A single histidine sits among the leucines, valines and charged side chains of a mostly helical site on our target, a YlbF family regulator from an unclassified Spirochaetota bacterium. Facing it is a 124-residue nanobody. All structures here are modeled, and the effects on binding are estimates that no experiment has tested.

Target: MEKYEFIVEKARELARMIENNEITVRYRESVEKMKHDAVAQRLLAELVRIGGELNNISGTDAEMTTGKAELEMLKNEFDNNIIVKDHILAQKEYLDMIKMVQERIKNPEM

Starting nanobody: QVQLQESGGGLVQAGGSLRLSCTVSGRTLGNYILGWFRQAAGKGREFVAAMIETFDFTYHTDSVKGRFTISKDSAKNTMYLQMNSLKPEDTAVYYCAHVALDEDFIPKEDDYNWGQGTQVTVSS

Predicted complex (target, then binder):
């Protein structure tokens, strides 16, 4: 128990630094904007609906072609929505930070 | 890799209720979709409901809207489907599903992870 107390405290310090980092703050703000924007909410509904329907086994070749076309249209709508675009970028930066921290823990000499 | 296991199916009379559970193991960084699908005898698999936990977002297909509720207990890493006012038409094997959303935020069909299914039978 005592042998690990110091290591656990360092892990808590790291967690606090991550939570207070501007990358984390921007990521969390982007999530709140997504949750409160009506257009972003509609795009999320379309994402879930289309993704679900593409996994319906009863689809014909024509239905599969239609579903893929709907996904391409949705992708274009995502690319043109600033709230969604900002979230995707903020998430990438956040995940990049988390991956770098994980890599340094695995390879501390880096 | 994410692994999924359903439970909670069974036989129930029309008008009754069941709660399905899906235990999720493994790790997913970033956003992902958790969902429920069902397959009735002699039919293809159809989408029922899904959620994206990060956004507190849920979606239910029209035929179950108002009767079924998808939810998650993050402490238990378990997704639920509360099914109320069950009809014989709801009889099916129910599957839970998971897909990670990568950088372009578009689910890829071959990246879905599936559970083994649990039978729900609703008698008249």
């Amino acid at each position: 128990m005592e042998k690990y107390e110091f290591i656990v405290e360092k892990a808590r310090e790291l967690a606090r630094m991550i939570e207070n980092n501007e990358i984390t703050v921007r990521y969390r703000e982007s999530v709140e904007k997504m949750k409160h924007d009506a257009v972003a909410q509609r795009l999320l509904a379309e994402l879930v609906r289309i993704g679900g329907e593409l996994n319906n086994i009863s689809g014909t070749d024509a239905e599969m072609t239609t579903g893929k076309a709907e996904l391409e249209m949705l992708k274009n709508e995502f690319d043109n929505n600033i709230i969604v675009k900002d979230h995707i970028l903020a998430q990438k930066e956040y995940l990049d930070m988390i991956k770098m921290v994980q890599e340094r823990i695995k390879n501390p000499e880096m | 890799q994410v692994q999924l296991q359903e439970s909670g199916g069974g036989l129930v009379q029309a008008g009754g209720s069941l709660r399905l559970s899906c235990t999720v193991s493994g790790r997913t960084l970033g956003n992902y979709i958790l969902g429920w699908f069902r397959q009735a005898a002699g039919k293809g698999r159809e989408f029922v409901a899904a959620m994206i936990e990060t956004f507190d977002f849920t979606y239910h297909t029209d035929s179950v809207k108002g009767r079924f509720t998808i939810s998650k207990d993050s402490a238990k890493n378990t997704m639920y489907l509360q099914m109320n006012s069950l009809k014989p038409e709801d009889t099916a094997v129910y599957y839970c599903a998971h897909v990670a959303l990568d950088e372009d935020f578009i689910p890829k069909e071959d990246d879905y992870n599936w559970g083994q299914g649990t039978q729900v039978t609703v008698s008249s």

Numbering runs sequentially along each chain, with no antibody scheme. The histidine is target His87, which all three of the binder's CDR loops reach. Each step edits the reference, meaning the best design so far.

## Step 1: Phe55 and Tyr59

Will the target be bound less tightly with tyrosine in place of Phe55 and aspartate in place of Tyr59, both in CDR2?

Prediction: No, more tightly. Tyr55 keeps the old ring's packing against target Val31, Met34, Leu44 and His87, lets go of Lys35, and adds a hydrogen bond to His87. Asp59 trades packing on target Ala45, Val48 and Arg49 for a salt bridge with that arginine. Either new polar pairing could explain the gain. Both edits carry forward.

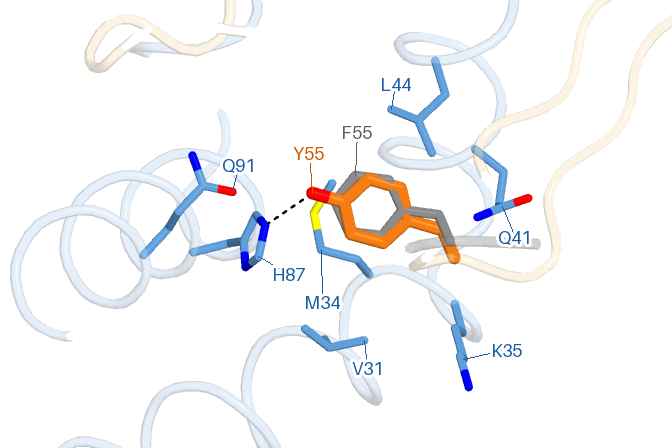
Tyrosine (orange) in place of Phe55 (gray), with target residues including Val31, Met34, Leu44 and His87 in blue. Throughout, dashed lines are the polar contacts of just the one model drawn; the discussion ignores those that don't recur across predictions.

## Step 2: Phe57

Is binding lost with tyrosine in place of Phe57 in CDR2?

Prediction: Yes, binding declines. Phenylalanine lies across target Gln41, Leu44, Ala45 and Val48, while tyrosine keeps only Ala45. The binder's Asp59 also loses its salt bridge. This largely nonpolar patch seems to accommodate a hydroxyl poorly.

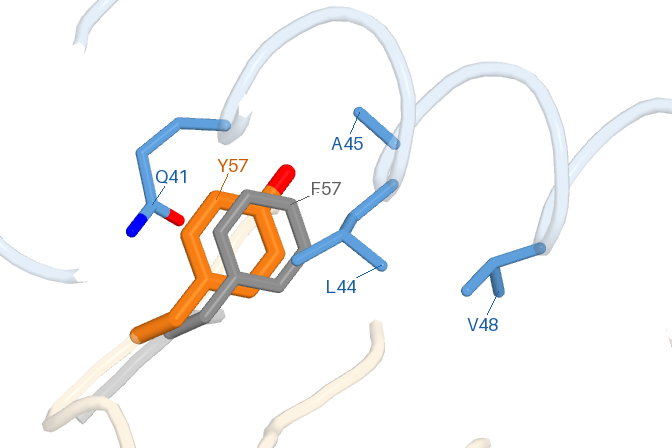
Tyrosine in place of Phe57, with target Gln41, Leu44, Ala45 and Val48.

## Step 3: Ile106

Would valine in place of Ile106 in CDR3 set this binder back?

Prediction: Yes, binding worsens. Isoleucine rests against target Leu71, Leu74, Lys75 and Phe78. Valine, one carbon smaller, no longer reaches Leu74, and binder Ile52 and Phe57 come away from target Val48. The extra reach probably matters.

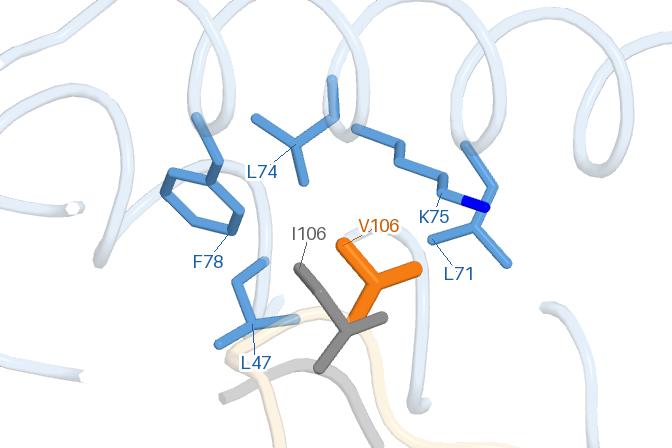
Valine in place of Ile106, with target Leu71, Leu74, Lys75 and Phe78.

## Step 4: Ala50

What is the effect on binding of glutamate in place of Ala50 in CDR2?

Prediction: Negative. Glutamate keeps alanine's contact with target Val48 and extends to Ala45, but binder Phe47 and Ile52 lose their hold on Val48. A longer, charged side chain likely disturbs this hydrophobic cluster.

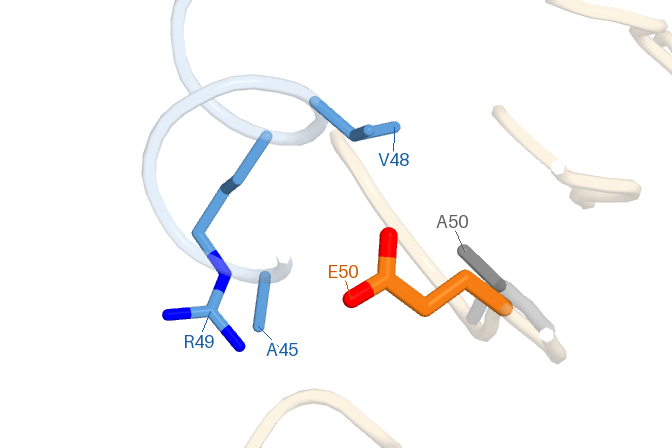
Glutamate in place of Ala50, with target Ala45, Val48 and Arg49.

## Step 5: Tyr55 and Phe105

Is it neutral for binding to put glutamine in place of Tyr55 and lysine in place of CDR3's Phe105?

Prediction: No, it is highly detrimental. Gln55 only grazes the target surface around His87, without the hydrogen bond. Phe105 nestles among target Met34, Leu44, Phe78, His87 and Ile88, whereas lysine just brushes Phe78. The nanobody shifts, plausibly because both rings give way to flexible polar chains.

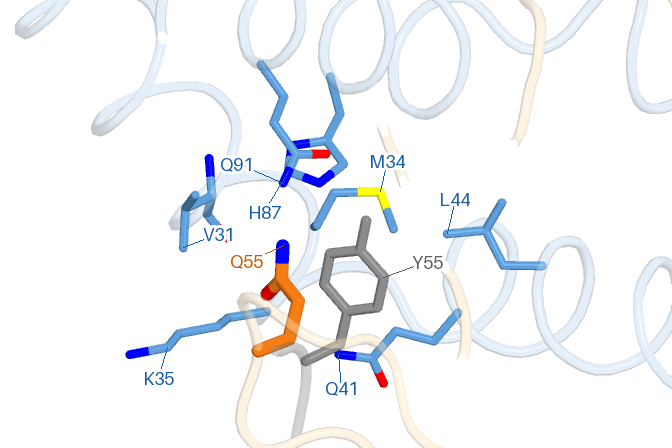
Glutamine in place of Tyr55, with target Val31, Met34, Lys35 and His87.

## Step 6: Tyr55 and Pro107

With phenylalanine in place of Tyr55 and tryptophan in place of CDR3's Pro107, would binding be weaker than the reference's, or stronger?

Prediction: Weaker, most likely. Phe55 keeps the packing but cannot hydrogen-bond to target His87. Proline sits on target Leu47, while the much larger tryptophan meets Lys75 instead. Either loss could be responsible.

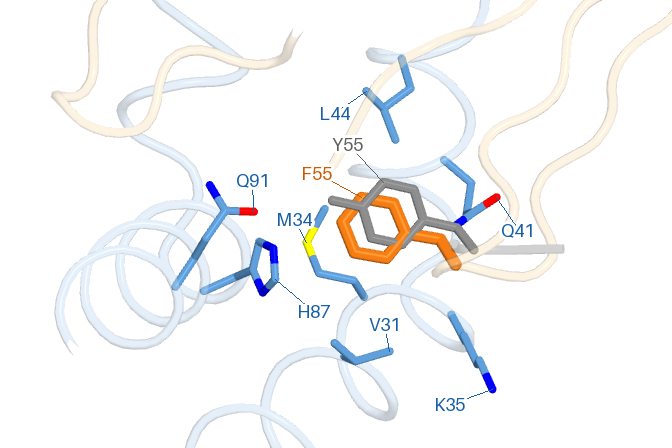
Phenylalanine in place of Tyr55, with target Val31, Met34, Leu44 and His87.

## Step 7: Phe105

Will the target be held less tightly with serine in place of Phe105?

Prediction: Yes, less tightly. Serine retains target Phe78 but gives up Met34, Leu44, His87 and Ile88. Made alone, this edit suggests that the mostly hydrophobic patch needs a large nonpolar partner.

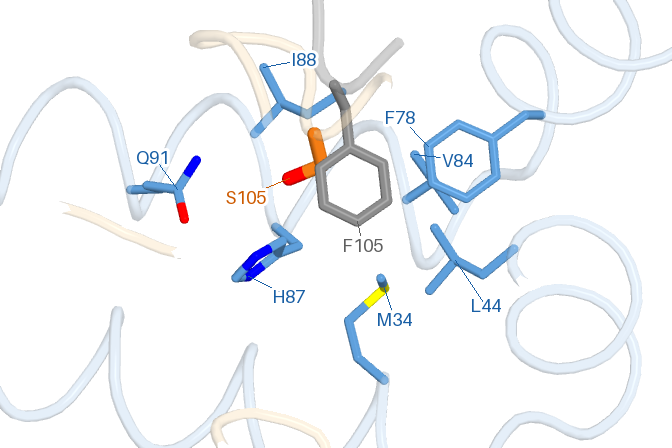
Serine in place of Phe105, with target Met34, Leu44, Phe78, His87 and Ile88.

## Step 8: Ile106

Does binding suffer with tyrosine in place of Ile106?

Prediction: Yes, it declines. Despite its size, tyrosine touches only target Leu71 and Lys75, losing Leu74 and Phe78. Since valine also falls short, shape appears to count as well as size.

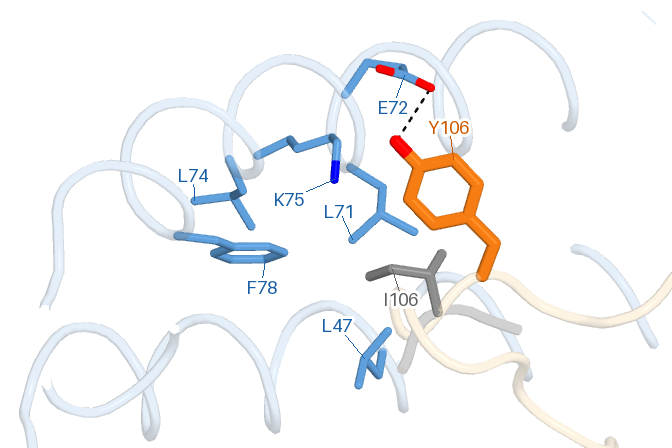
Tyrosine in place of Ile106, with target Leu71, Leu74, Lys75 and Phe78.

## Step 9: Asn31 and Phe57

Would phenylalanine in place of CDR1's Asn31, with tyrosine in place of Phe57, be a move backward?

Prediction: Yes, binding worsens sharply. Position 31 exchanges a hydrogen bond to target Gln91 for packing on Leu44, and Tyr57 keeps only target Gln41. The drop exceeds that of Tyr57 alone, suggesting that Phe31 adds a cost in this pairing.

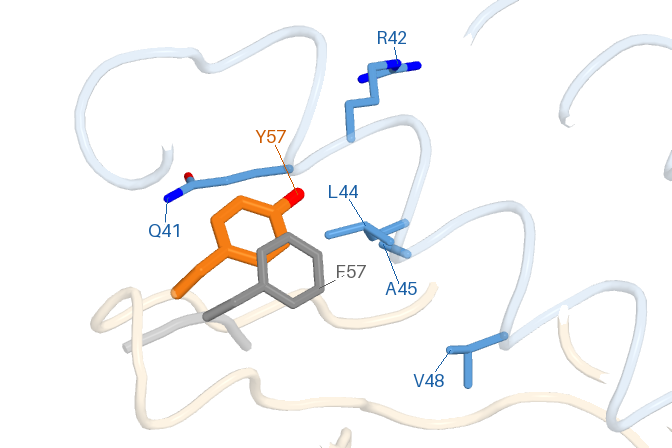
Tyrosine in place of Phe57, with target Gln41, Arg42, Leu44, Ala45 and Val48.

## Step 10: Leu29 and Tyr112

What is the effect on binding of threonine in place of Leu29 in CDR1 and leucine in place of Tyr112 in CDR3?

Prediction: Strongly negative. In the reference, Leu29 touches target Leu95 and Ile98, while Tyr112 lies on target Gly51 and Asn55 and hydrogen-bonds to the glycine's backbone. Leucine cannot make that bond, but the variant cannot be reliably placed on the target, so the cause stays uncertain.

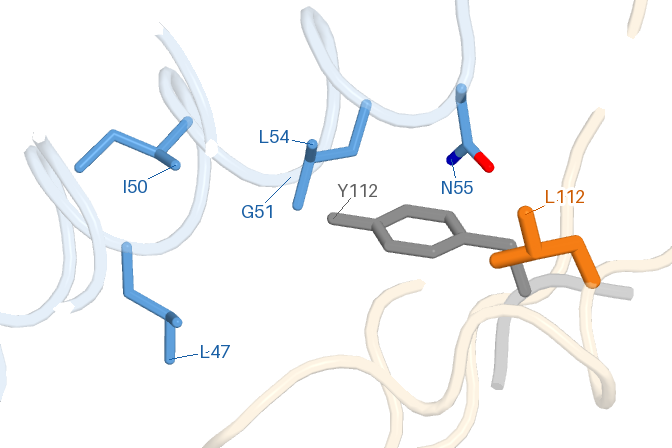
Leucine in place of Tyr112, with target Gly51, Leu54 and Asn55.

## Step 11: Asn31 and Ile106

Is aspartate in place of Asn31, with valine in place of Ile106, neutral for binding?

Prediction: No, it is detrimental. Asp31 loses the hydrogen bond to target Gln91 and only skims the surface. Val106 loses target Leu74 and Phe78. Valine is already unfavorable alone, so aspartate's share is unclear.

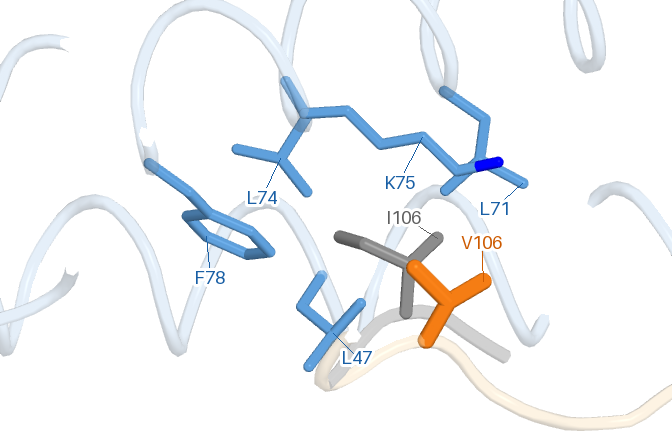
Valine in place of Ile106, with target Leu71, Leu74, Lys75 and Phe78.

## Step 12: Phe57 and Glu103

Would proline in place of Phe57, with aspartate in place of CDR3's Glu103, make binding weaker or stronger?

Prediction: Much weaker, most likely. No dependable binding arrangement emerges, leaving no new contacts to inspect. Glu103 hardly reaches target Ile88 and Lys92 in the reference, so suspicion falls on proline, which removes a well-packed aromatic ring and constrains the backbone. The paired edits cannot confirm that.

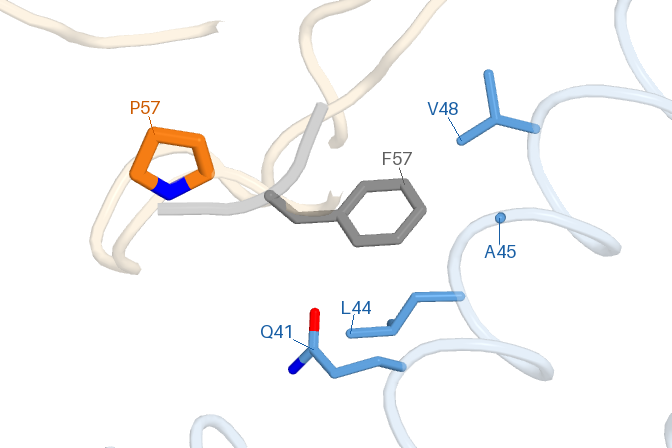
Proline in place of Phe57, with target Gln41, Leu44, Ala45 and Val48.

## Step 13: Tyr55 and Asp56

Will the target be bound less tightly with phenylalanine in place of Tyr55 and glycine in place of neighboring Asp56?

Prediction: Yes, less tightly. The ring at 55 stays packed but loses its hydrogen bond to target His87, and glycine removes Asp56's salt bridge to target Lys35. Binder Asp59 also parts from target Arg49. CDR2's polar contacts seem to matter collectively.

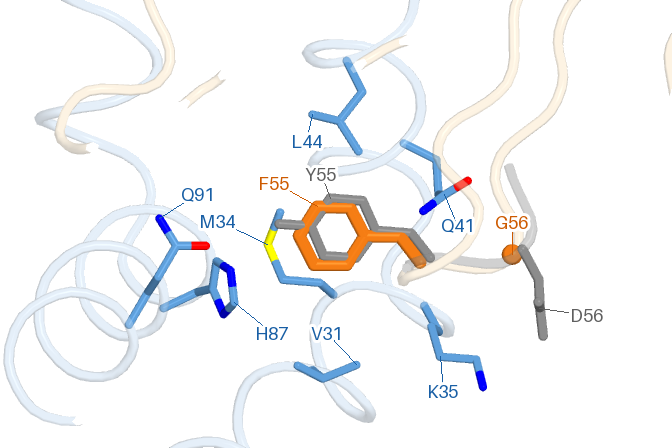
Phenylalanine in place of Tyr55 and glycine in place of Asp56, with target Met34, Lys35 and His87.

## Step 14: Leu29

Is binding lost with methionine in place of Leu29?

Prediction: No, it is gained. Leucine touches target Leu95 and Ile98, yet methionine finds no lasting partner. Elsewhere, binder Gln39 gains a hydrogen bond to target Ser58, and binder Tyr112 loses its bond to target Gly51. These contacts do not readily explain the improvement. Met29 joins the reference.

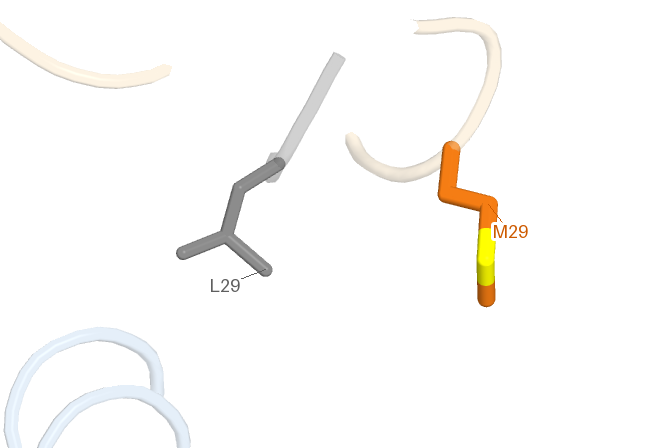
Methionine in place of Leu29, with the old binder overlaid on the new pose and no target residue near enough to draw.

## Step 15: Tyr55

Would glutamate in place of Tyr55 set the binder back?

Prediction: Yes, binding worsens greatly. Glutamate hydrogen-bonds to target His87 and Gln91 and still touches Leu44, but it loses Val31 and Met34, and the nanobody shifts. Hydrogen bonds apparently cannot replace the ring's nonpolar coverage.

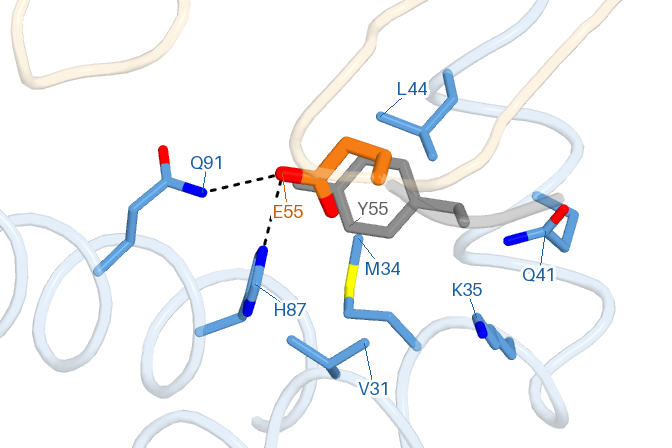
Glutamate in place of Tyr55, with target Val31, Met34, Leu44, His87 and Gln91.

## Step 16: Asp102 and Tyr112

What is the effect on binding of glutamate in place of Asp102 and isoleucine in place of Tyr112, both in CDR3?

Prediction: Strongly negative. Asp102 grazes target Gln91 and Leu95, while glutamate makes no consistent contact. Ile112 keeps target Asn55 but leaves Gly51, as does binder Phe37. A flat ring may suit the helix surface exposed by glycine better than a branched chain does, though neither edit is tested alone.

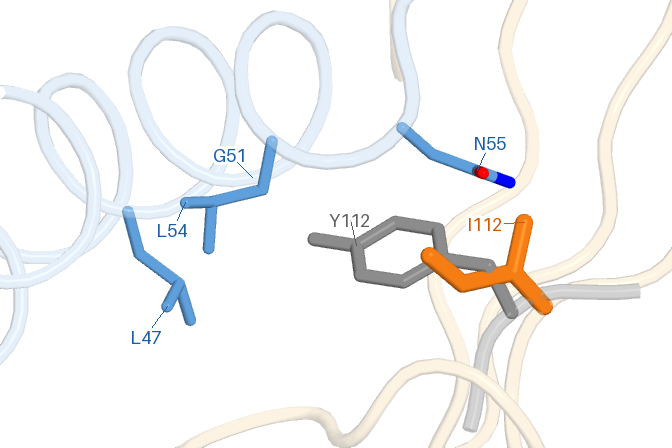
Isoleucine in place of Tyr112, with target Leu47, Gly51, Leu54 and Asn55.

## Step 17: Glu109

Is tryptophan in place of Glu109 in CDR3 neutral as far as binding goes?

Prediction: No, it is highly detrimental. Tryptophan keeps glutamate's contact with target Leu54 and adds Met64, Lys68 and Leu71. However, binder Ile33, Phe37 and Gln39 lose target Leu47, Gly51 and Ser58, respectively. The bulky ring may gain local packing at the expense of the wider fit.

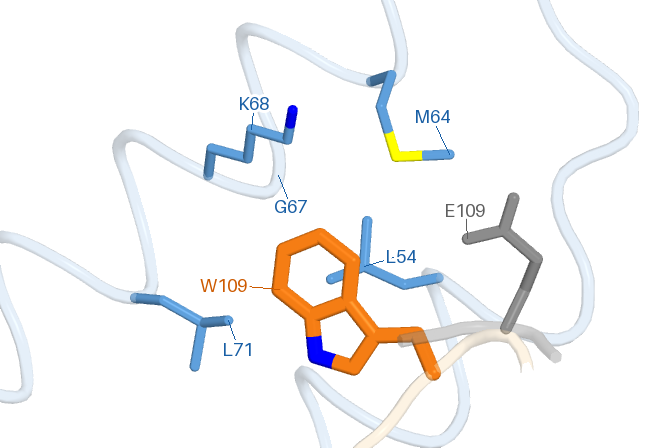
Tryptophan in place of Glu109, with the old binder overlaid on the new pose near target Leu54, Met64, Lys68 and Leu71.

## The resulting design

The best design carries methionine in place of Leu29, tyrosine in place of Phe55 and aspartate in place of Tyr59. It is predicted to bind better than the starting nanobody, with a confidently modeled interface.

Final nanobody: QVQLQESGGGLVQAGGSLRLSCTVSGRTMGNYILGWFRQAAGKGREFVAAMIETYDFTDHTDSVKGRFTISKDSAKNTMYLQMNSLKPEDTAVYYCAHVALDEDFIPKEDDYNWGQGTQVTVSS

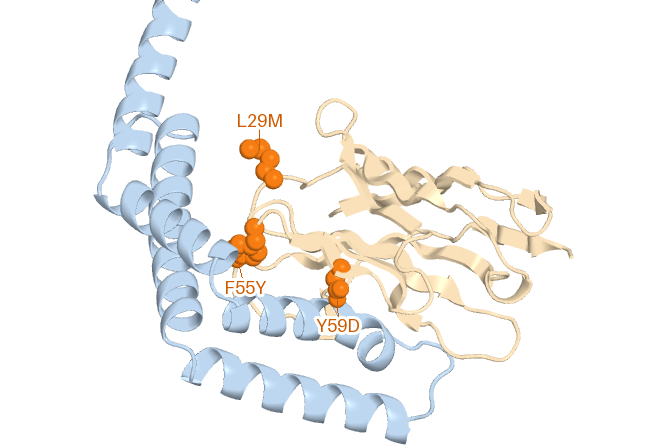
The final complex, with the target pale blue, the binder pale orange and side chains that differ from the start as orange spheres.

## What this target wants

The predictions favor a closely fitted hydrophobic center. In the binder's CDR2, that means an aromatic ring at 55, preferably a tyrosine that can hydrogen-bond to target His87, with phenylalanine at 57 and a small residue at 50 over target Val48. In CDR3, it means phenylalanine at 105 and isoleucine at 106, both against target Phe78.

Around that center, the favored designs pair binder Asp56 with target Lys35, binder Asp59 with target Arg49, and binder Asn31 with target Gln91. They also keep the binder's Pro107 and Tyr112. All these outer preferences rest on paired edits, as does the choice of tyrosine over phenylalanine at 55. Methionine at binder position 29 helps by itself, for unclear reasons.

The predictions argue against glutamate at binder positions 50 or 55, an added hydroxyl at 57, polar replacements at 105, valine or tyrosine at 106, and tryptophan at 109. They favor adding polar partners while keeping the central packing intact.